A binder for this site on tRNA 2-thiouridine synthesizing protein A faces two kinds of chemistry side by side: strands that expose aliphatic side chains among charged ones, and an acidic, hydroxyl-rich N-terminal loop. It has to cover the nonpolar surface without leaving the neighbouring polar groups short of partners.

The target sequence is: MDETSVTEVDVRGLRCPLPALRTLKALRRAPAGGVLNVLADDPLARIDVPNAAREAGAELLAIRPEGAGLSFLIRSAGPNSDPRA

The starting nanobody is: QVQLQESGGGLVQPGGSLRLSCAASGFTIDDYFMRWYRQAPGEEREFVAFIFSIVNLINYADSVKGRFTISRDNGKNTLYLQMNSLKPEDTAVYFCVASRTKSNRSWGQGTQVTVSS

Here is the predicted structure of the unmutated complex.
């Protein structure tokens, strides 16, 4: 249980298309306004994770260095479908 | 190198107030998940408060809501915990904790808070 209200999506060690797919999945399950911290070290993640955020209607808040990779802070959009799904 | 130094602890009567400080060096506190934890003798460490400034998130343990306030001063790179309406059950060593992720947390040495008559 994460007392911070930030969901960590750790996709380090994974390569295209997995970082984007995992990010999309997490964003579509997050409540409106929820924040993800996506950790990725695939060189393509610089393109793929922001694209996944755009596809989900989410807001990319920051991209930050994190070890050999990046941390992507993303705010989830409100529900785009059935809120119970 | 991440360094955290807590201060401001002490002995206070029930109902009193204290302000804890955590001076940070080697990083900018706004870039990190910043937390206060506490540990009473013989107990496990307990979450107290959280701040993540980039996305304006603040959260508190239920036991301290309304009595404690977490804040920071970016000019001094310092995290604060204002503790009001203190109770004997607040007696503990209070730790400042910094991390970028859920893992690899950096802990300060702690400052003792004792609430007693």
């Amino acid at each position: 249980m994460d007392e911070t209200s930030v969901t960590e999506v750790d996709v380090r060690g994974l390569r295209c298309p997995l970082p984007a797919l995992r990010t999309l999945k997490a964003l579509r399950r997050a409540p409106a306004g929820g924040v993800l911290n996506v950790l990725a070290d695939d060189p393509l993640a610089r393109i793929d994770v922001p694209n996944a955020a755009r596809e989900a209607g989410a807001e990319l808040l920051a991209i930050r260095p994190e070890g050999a990779g990046l941390s992507f802070l993303i705010r989830s959009a409100g529900p785009n479908s059935d809120p119970r799904a | 190198q991440v360094q955290l130094q807590e201060s401001g602890g002490g002995l206070v009567q029930p109902g009193g107030s204290l302000r804890l400080s955590c001076a940070a060096s080697g990083f900018t506190i706004d870039d990190y998940f910043m937390r206060w934890y506490r540990q009473a003798p013989g107990e496990e460490r307990e979450f107290v408060a959280f701040i993540f400034s980039i996305v304006n998130l603040i959260n508190y343990a239920d036991s301290v809501k309304g009595r404690f306030t977490i804040s920071r001063d970016n000019g001094k790179n310092t995290l604060y915990l204002q503790m009001n309406s203190l109770k004997p059950e607040d007696t503990a060593v209070y730790f400042c904790v910094a991390s970028r992720t859920k893992s690899n947390r950096s802990w300060g040495q702690g400052t003792q808070v004792t609430v007693s008559s």

Numbering runs sequentially along each chain, not by an antibody scheme. At the start, the binder's CDR2 lies against target L61, R64 and L73, CDR3 reaches target E8, L39 and E66, and parts of CDR1, CDR2 and the framework meet the N-terminal loop. All structures and verdicts on binding here come from computed predictions of the interface, not from measurement. Each variant is made from, and compared with, the best design so far, called the template.

## Variant 1: R100W

With R100W in CDR3, predicted affinity decreases. The arginine forms a salt bridge with target E66 and a hydrogen bond to the backbone of target P65. Tryptophan gives up both, settling against target R64 and S71 and hydrogen bonding to the latter. Binder I54 also loses its packing, and the contacts gained elsewhere apparently do not compensate.

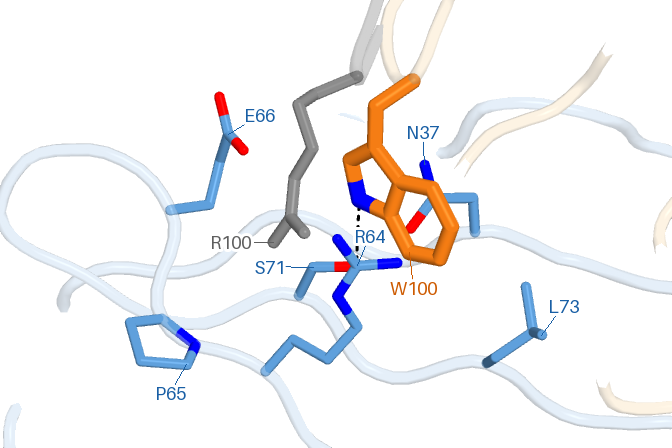
R100W, with the old side chain in gray, the new one in orange, and target N37, R64, P65, E66, S71 and L73 in blue. Here and below, any dashes link polar atoms that lie close in one sampled model; some don't hold up in repeat predictions, and the text doesn't count them.

## Variant 2: R100K

The R100K variant is expected to be a weaker binder. Lysine keeps the positive charge and the hydrogen bond to target P65, but makes no salt bridge with target E66. Charge alone seems insufficient, and the reach and shape of arginine's guanidinium group probably matter.

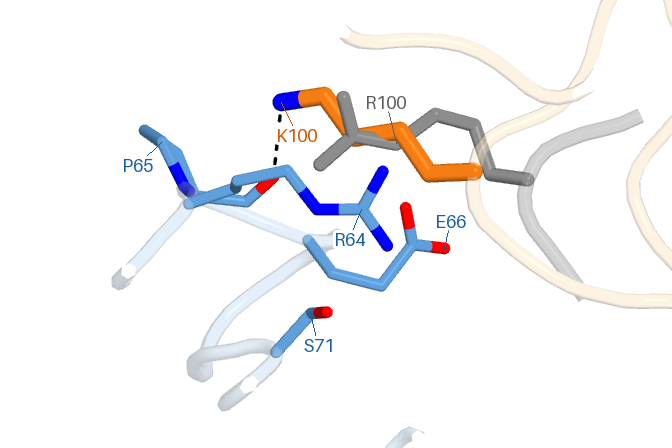
R100K beside target R64, P65, E66 and S71.

## Variant 3: R35F

The modelled interface improves with R35F in CDR1. A salt bridge to target E3 gives way to packing against target T4. The exchange may be cheap because exposed ion pairs compete with water, and because binder R105 pairs with target E3 in the new model. This variant becomes the template.

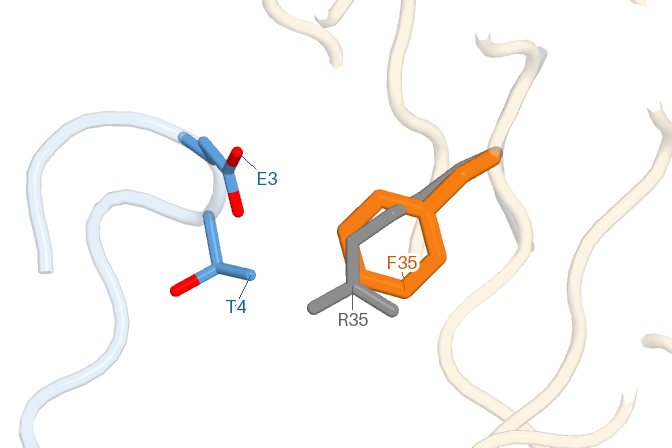
R35F with target E3 and T4.

## Variant 4: F33N

Predicted affinity decreases sharply with the CDR1 mutation F33N. Phenylalanine rests on target V6, whereas the asparagine variant cannot be placed reliably on the target. A short, polar amide is probably poor cover for a valine.

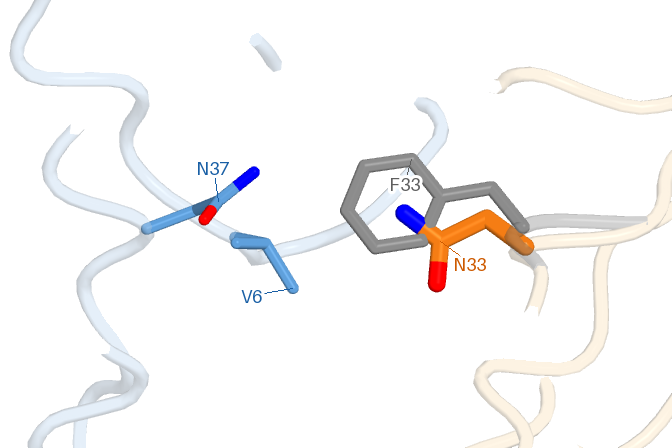
F33N, laid onto the template's pose, near target V6 and N37.

## Variant 5: F52T and R105L

Together, F52T and R105L give what is expected to be a much weaker binder. In the template, F52 of CDR2 covers target L73 and R105 of CDR3 pairs with target E3. The variant has neither the ring nor the charge, and no dependable binding mode emerges. The two effects cannot be separated.

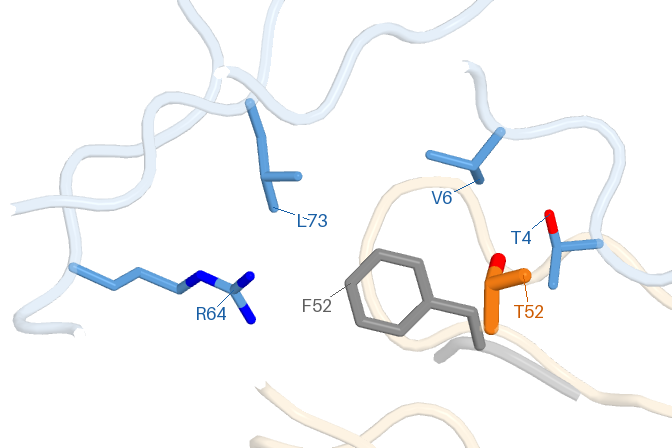
F52T, superimposed on the template's pose, with target T4, V6, R64 and L73.

## Variant 6: I54H

I54H in CDR2 makes the modelled interface deteriorate. Isoleucine touches both target R64 and L73, while histidine keeps only L73. Binder F33 gains contact with target N37, but a flat, polar ring seems to suit this spot less than an aliphatic branch.

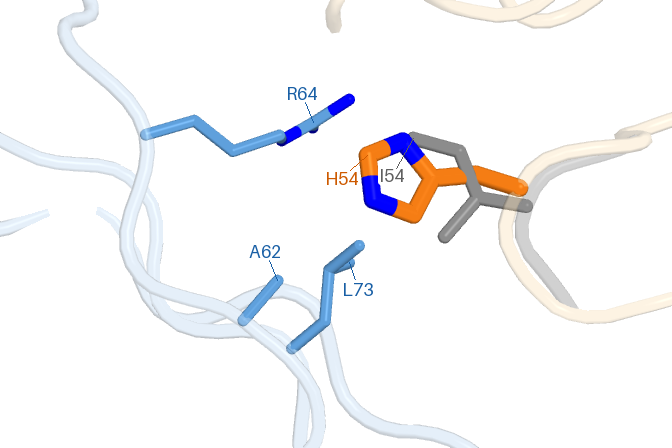
I54H beside target A62, R64 and L73.

## Variant 7: F50E and I54V

Predicted affinity decreases when CDR2 carries F50E and I54V. Glutamate stays against target T4 and hydrogen bonds to it, but loses the ring's contact with target E3 and brings negative charge toward an acidic loop. Valine retains target L73 but not R64. Binder N59 also loses its bond to the backbone of target E3. Either mutation could be responsible.

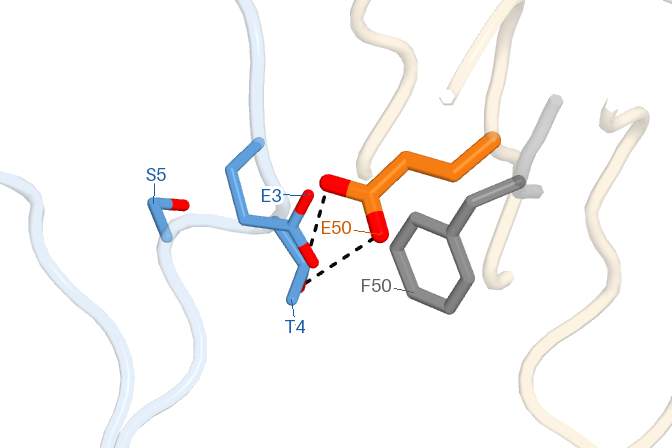
F50E with target E3, T4 and S5.

## Variant 8: N59Q and R105M

The variant combining N59Q and R105M is expected to be a stronger binder. In CDR2, asparagine hydrogen bonds to target S5 and the backbone of target E3 and T4. The longer glutamine instead lies against T4 and bonds to both backbone and side chain of S5.

In CDR3, methionine gives up the salt bridge with target E3 and finds no lasting partner. Binder F35 shifts from target T4 to M1, and binder F33 gains target M1 and N37. This added nonpolar contact may help, though neither mutation can be credited alone. Both enter the template.

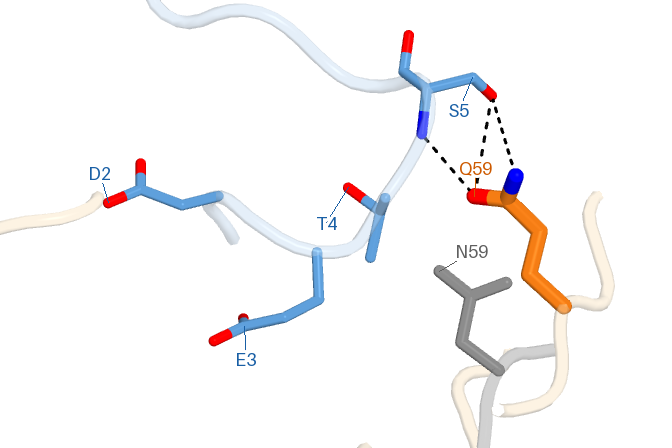
N59Q alongside target D2, E3, T4 and S5.

## Variant 9: S103P

With S103P in CDR3, the modelled interface deteriorates. Neither serine nor proline holds a contact with the target, yet binder R100 loses its backbone hydrogen bond to target N37. Proline restricts backbone geometry, so it may act by reshaping the loop.

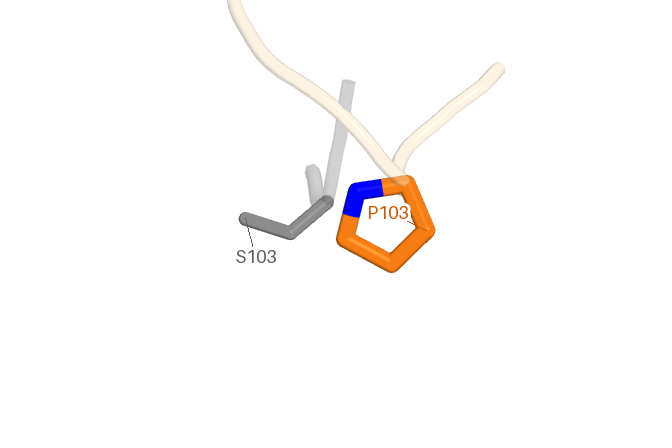
S103P, with no target residue near enough to be drawn.

## Variant 10: F33M

Predicted affinity increases with F33M. Methionine keeps the ring's contacts with target M1 and V6 and drops the one with target N37. Elsewhere, binder D31 gains a salt bridge to target R64, binder I54 leaves that arginine, and binder M105 reaches target M1. A flexible, still nonpolar side chain may let the surfaces settle together. The mutation is carried forward.

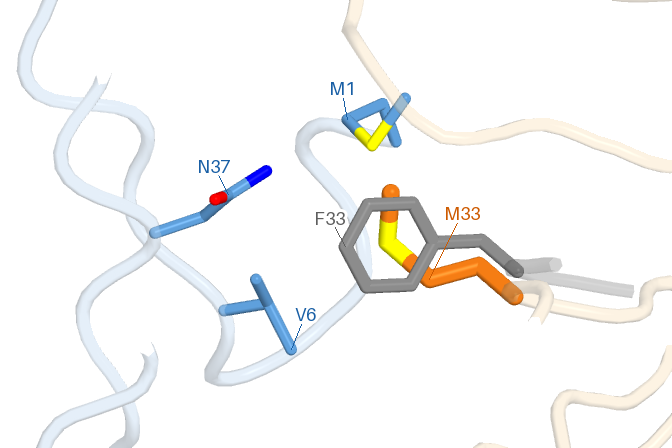
F33M among target M1, V6 and N37.

## Variant 11: R100N

R100N causes a large decrease in predicted affinity. The template's arginine lies along target R64 and bonds to target P65 and E66, while the variant yields no trustworthy complex. Asparagine is neutral and probably too short to span those residues.

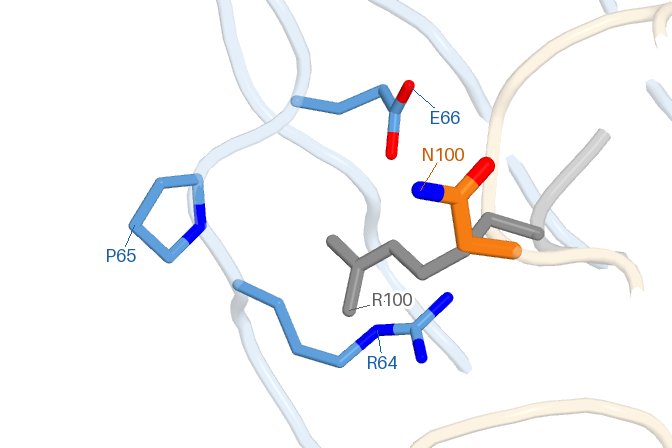
R100N, overlaid on the template's pose, with target R64, P65 and E66.

## Variant 12: T101W

The modelled interface deteriorates severely with T101W in CDR3. Threonine sits against target L39 and E66, in a space that may be too small for an indole. Crowding remains an inference, since the variant's position on the target is uncertain.

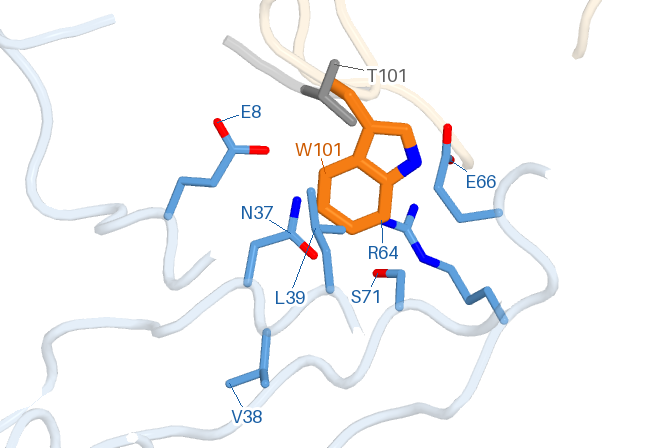
T101W, laid onto the template's pose, among target residues including E8, N37, L39 and E66.

## Variant 13: R100Y

A weaker binder is expected from R100Y. Tyrosine preserves much of arginine's arrangement around target N37, R64 and P65, but only rests against target E66, with no charge to pair with it. The salt bridge from binder D31 to target R64 also goes, as does a hydrogen bond from binder Q59 to target S5. Packing appears not to replace these polar links.

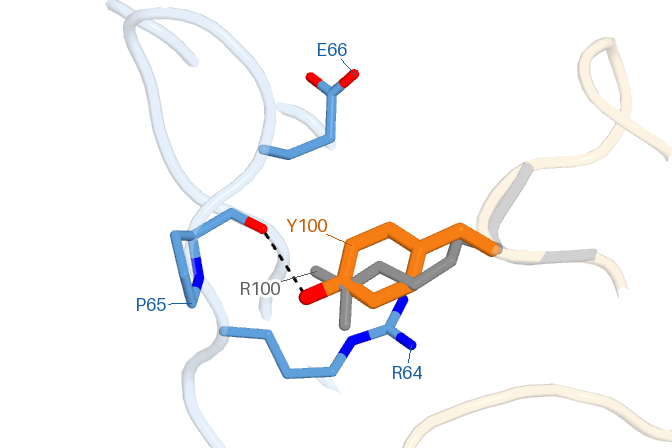
R100Y beside target R64, P65 and E66.

## Variant 14: F35I and K102R

Pairing F35I with K102R decreases predicted affinity steeply. Both original residues touch target M1, and K102 in CDR3 also engages target D2 and E8. No convincing complex is predicted, so it is unclear whether the lost ring, the bulkier cation or both are at fault.

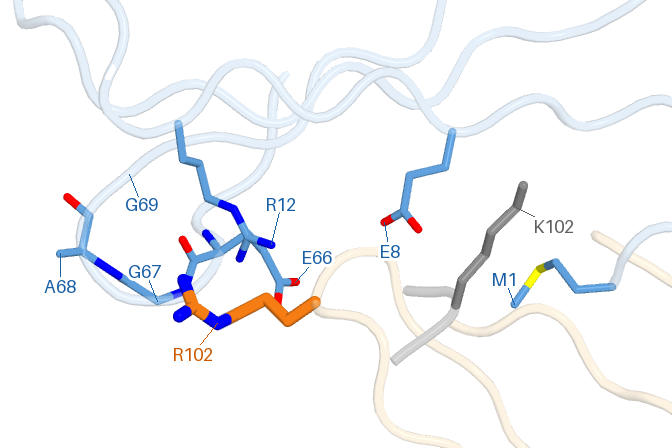
K102R, superimposed on the template's pose, with target residues including M1, E8, R12 and E66.

## Variant 15: F52D and R100L

With F52D and R100L, the design is expected to be a far weaker binder. One mutation puts a carboxylate where a ring covers target L73, and the other removes the cation paired with target E66. Each is plausibly costly, but the variant has no reliable placement from which to judge their shares.

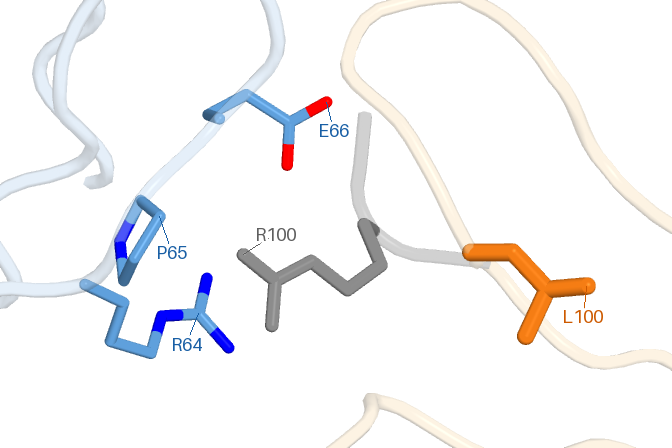
R100L, overlaid on the template's pose, near target R64, P65 and E66.

## Variant 16: L57S

L57S in CDR2 makes the modelled interface deteriorate greatly. Leucine only grazes target S5 and V6, yet the serine variant cannot be positioned with confidence. These contacts do not explain so large an effect; leucine may support the shape of CDR2.

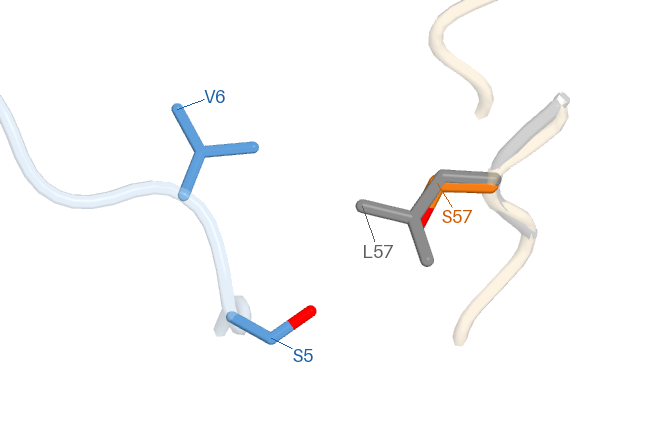
L57S, laid onto the template's pose, with target S5 and V6.

## Variant 17: K102L

Predicted affinity decreases markedly with K102L. Lysine lies against target M1 and E8, makes a backbone hydrogen bond to E8 and forms a salt bridge with target D2. Leucine offers hydrocarbon without charge, and its complex is too uncertain to read. This acidic corner probably calls for a cation.

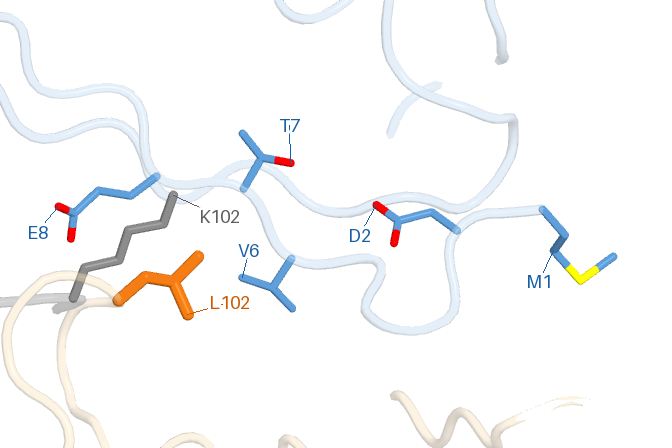
K102L with target M1, D2, V6, T7 and E8.

## Variant 18: Q59V

The Q59V variant is expected to be a much weaker binder. Glutamine hydrogen bonds to the backbone and side chain of target S5, which valine's short, nonpolar side chain cannot do. That loss may be why no well-defined binding mode appears.

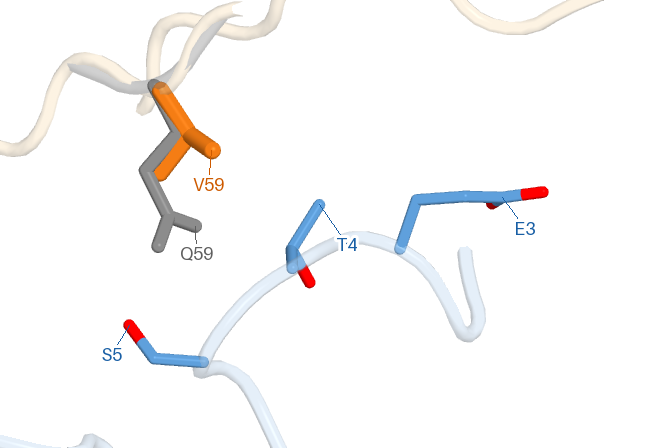
Q59V, superimposed on the template's pose, beside target E3, T4 and S5.

## Variant 19: I54H

On the present template, I54H makes the modelled interface deteriorate sharply. Isoleucine now touches only target L73. Histidine touches target R64 as well, and the salt bridge between that arginine and binder D31 disappears. The template for variant 6 lacks this bridge, which may explain why the same mutation costs more here.

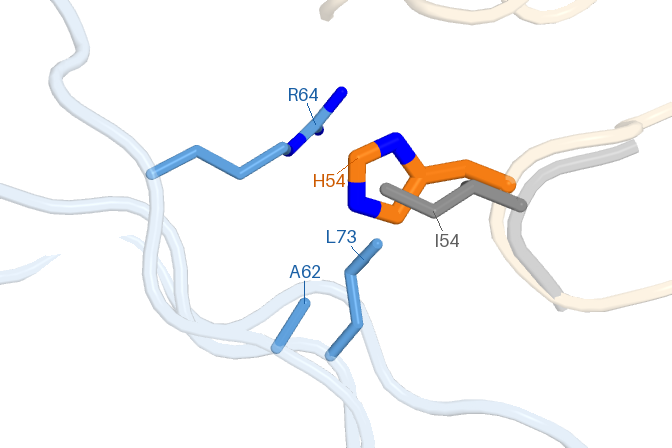
I54H near target A62, R64 and L73.

## The resulting design

The best design overall is variant 10, which carries F33M, R35F, N59Q and R105M. Its interface is predicted with confidence, and it is expected to be a far stronger binder than the starting nanobody.

Its sequence is: QVQLQESGGGLVQPGGSLRLSCAASGFTIDDYMMFWYRQAPGEEREFVAFIFSIVNLIQYADSVKGRFTISRDNGKNTLYLQMNSLKPEDTAVYFCVASRTKSNMSWGQGTQVTVSS

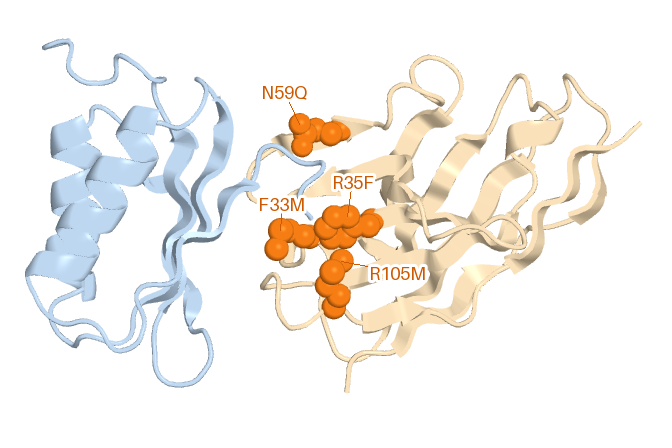
The whole final complex, with the target pale blue, the binder pale orange and the side chains that differ from the start as orange spheres.

## What this target wants

The predictions favor nonpolar cover for the target's N-terminus, despite its acidity. Binder M33, F35 and M105 gather around target M1, with methionine preferred to phenylalanine at position 33 and phenylalanine to arginine at 35. Binder F50 covers target T4 and V6, while binder F52, I54 and V55 share target L73. The case for F50 and F52 rests on contacts and double mutations, and V55 is untested.

Around these patches, the models favor polar side chains with specific partners. Arginine at binder position 100 pairs with target E66 and outperforms every replacement tried, including lysine. Binder K102 pairs with target D2, the amide of binder Q59 bonds to target S5, and binder D31, though never mutated, appears worth keeping next to target R64.

The predictions argue against small polar residues at binder positions 33 and 57, histidine at 54, and aliphatic replacements at 59 or 102. In CDR3, they also favor keeping position 101 compact and position 103 free of proline.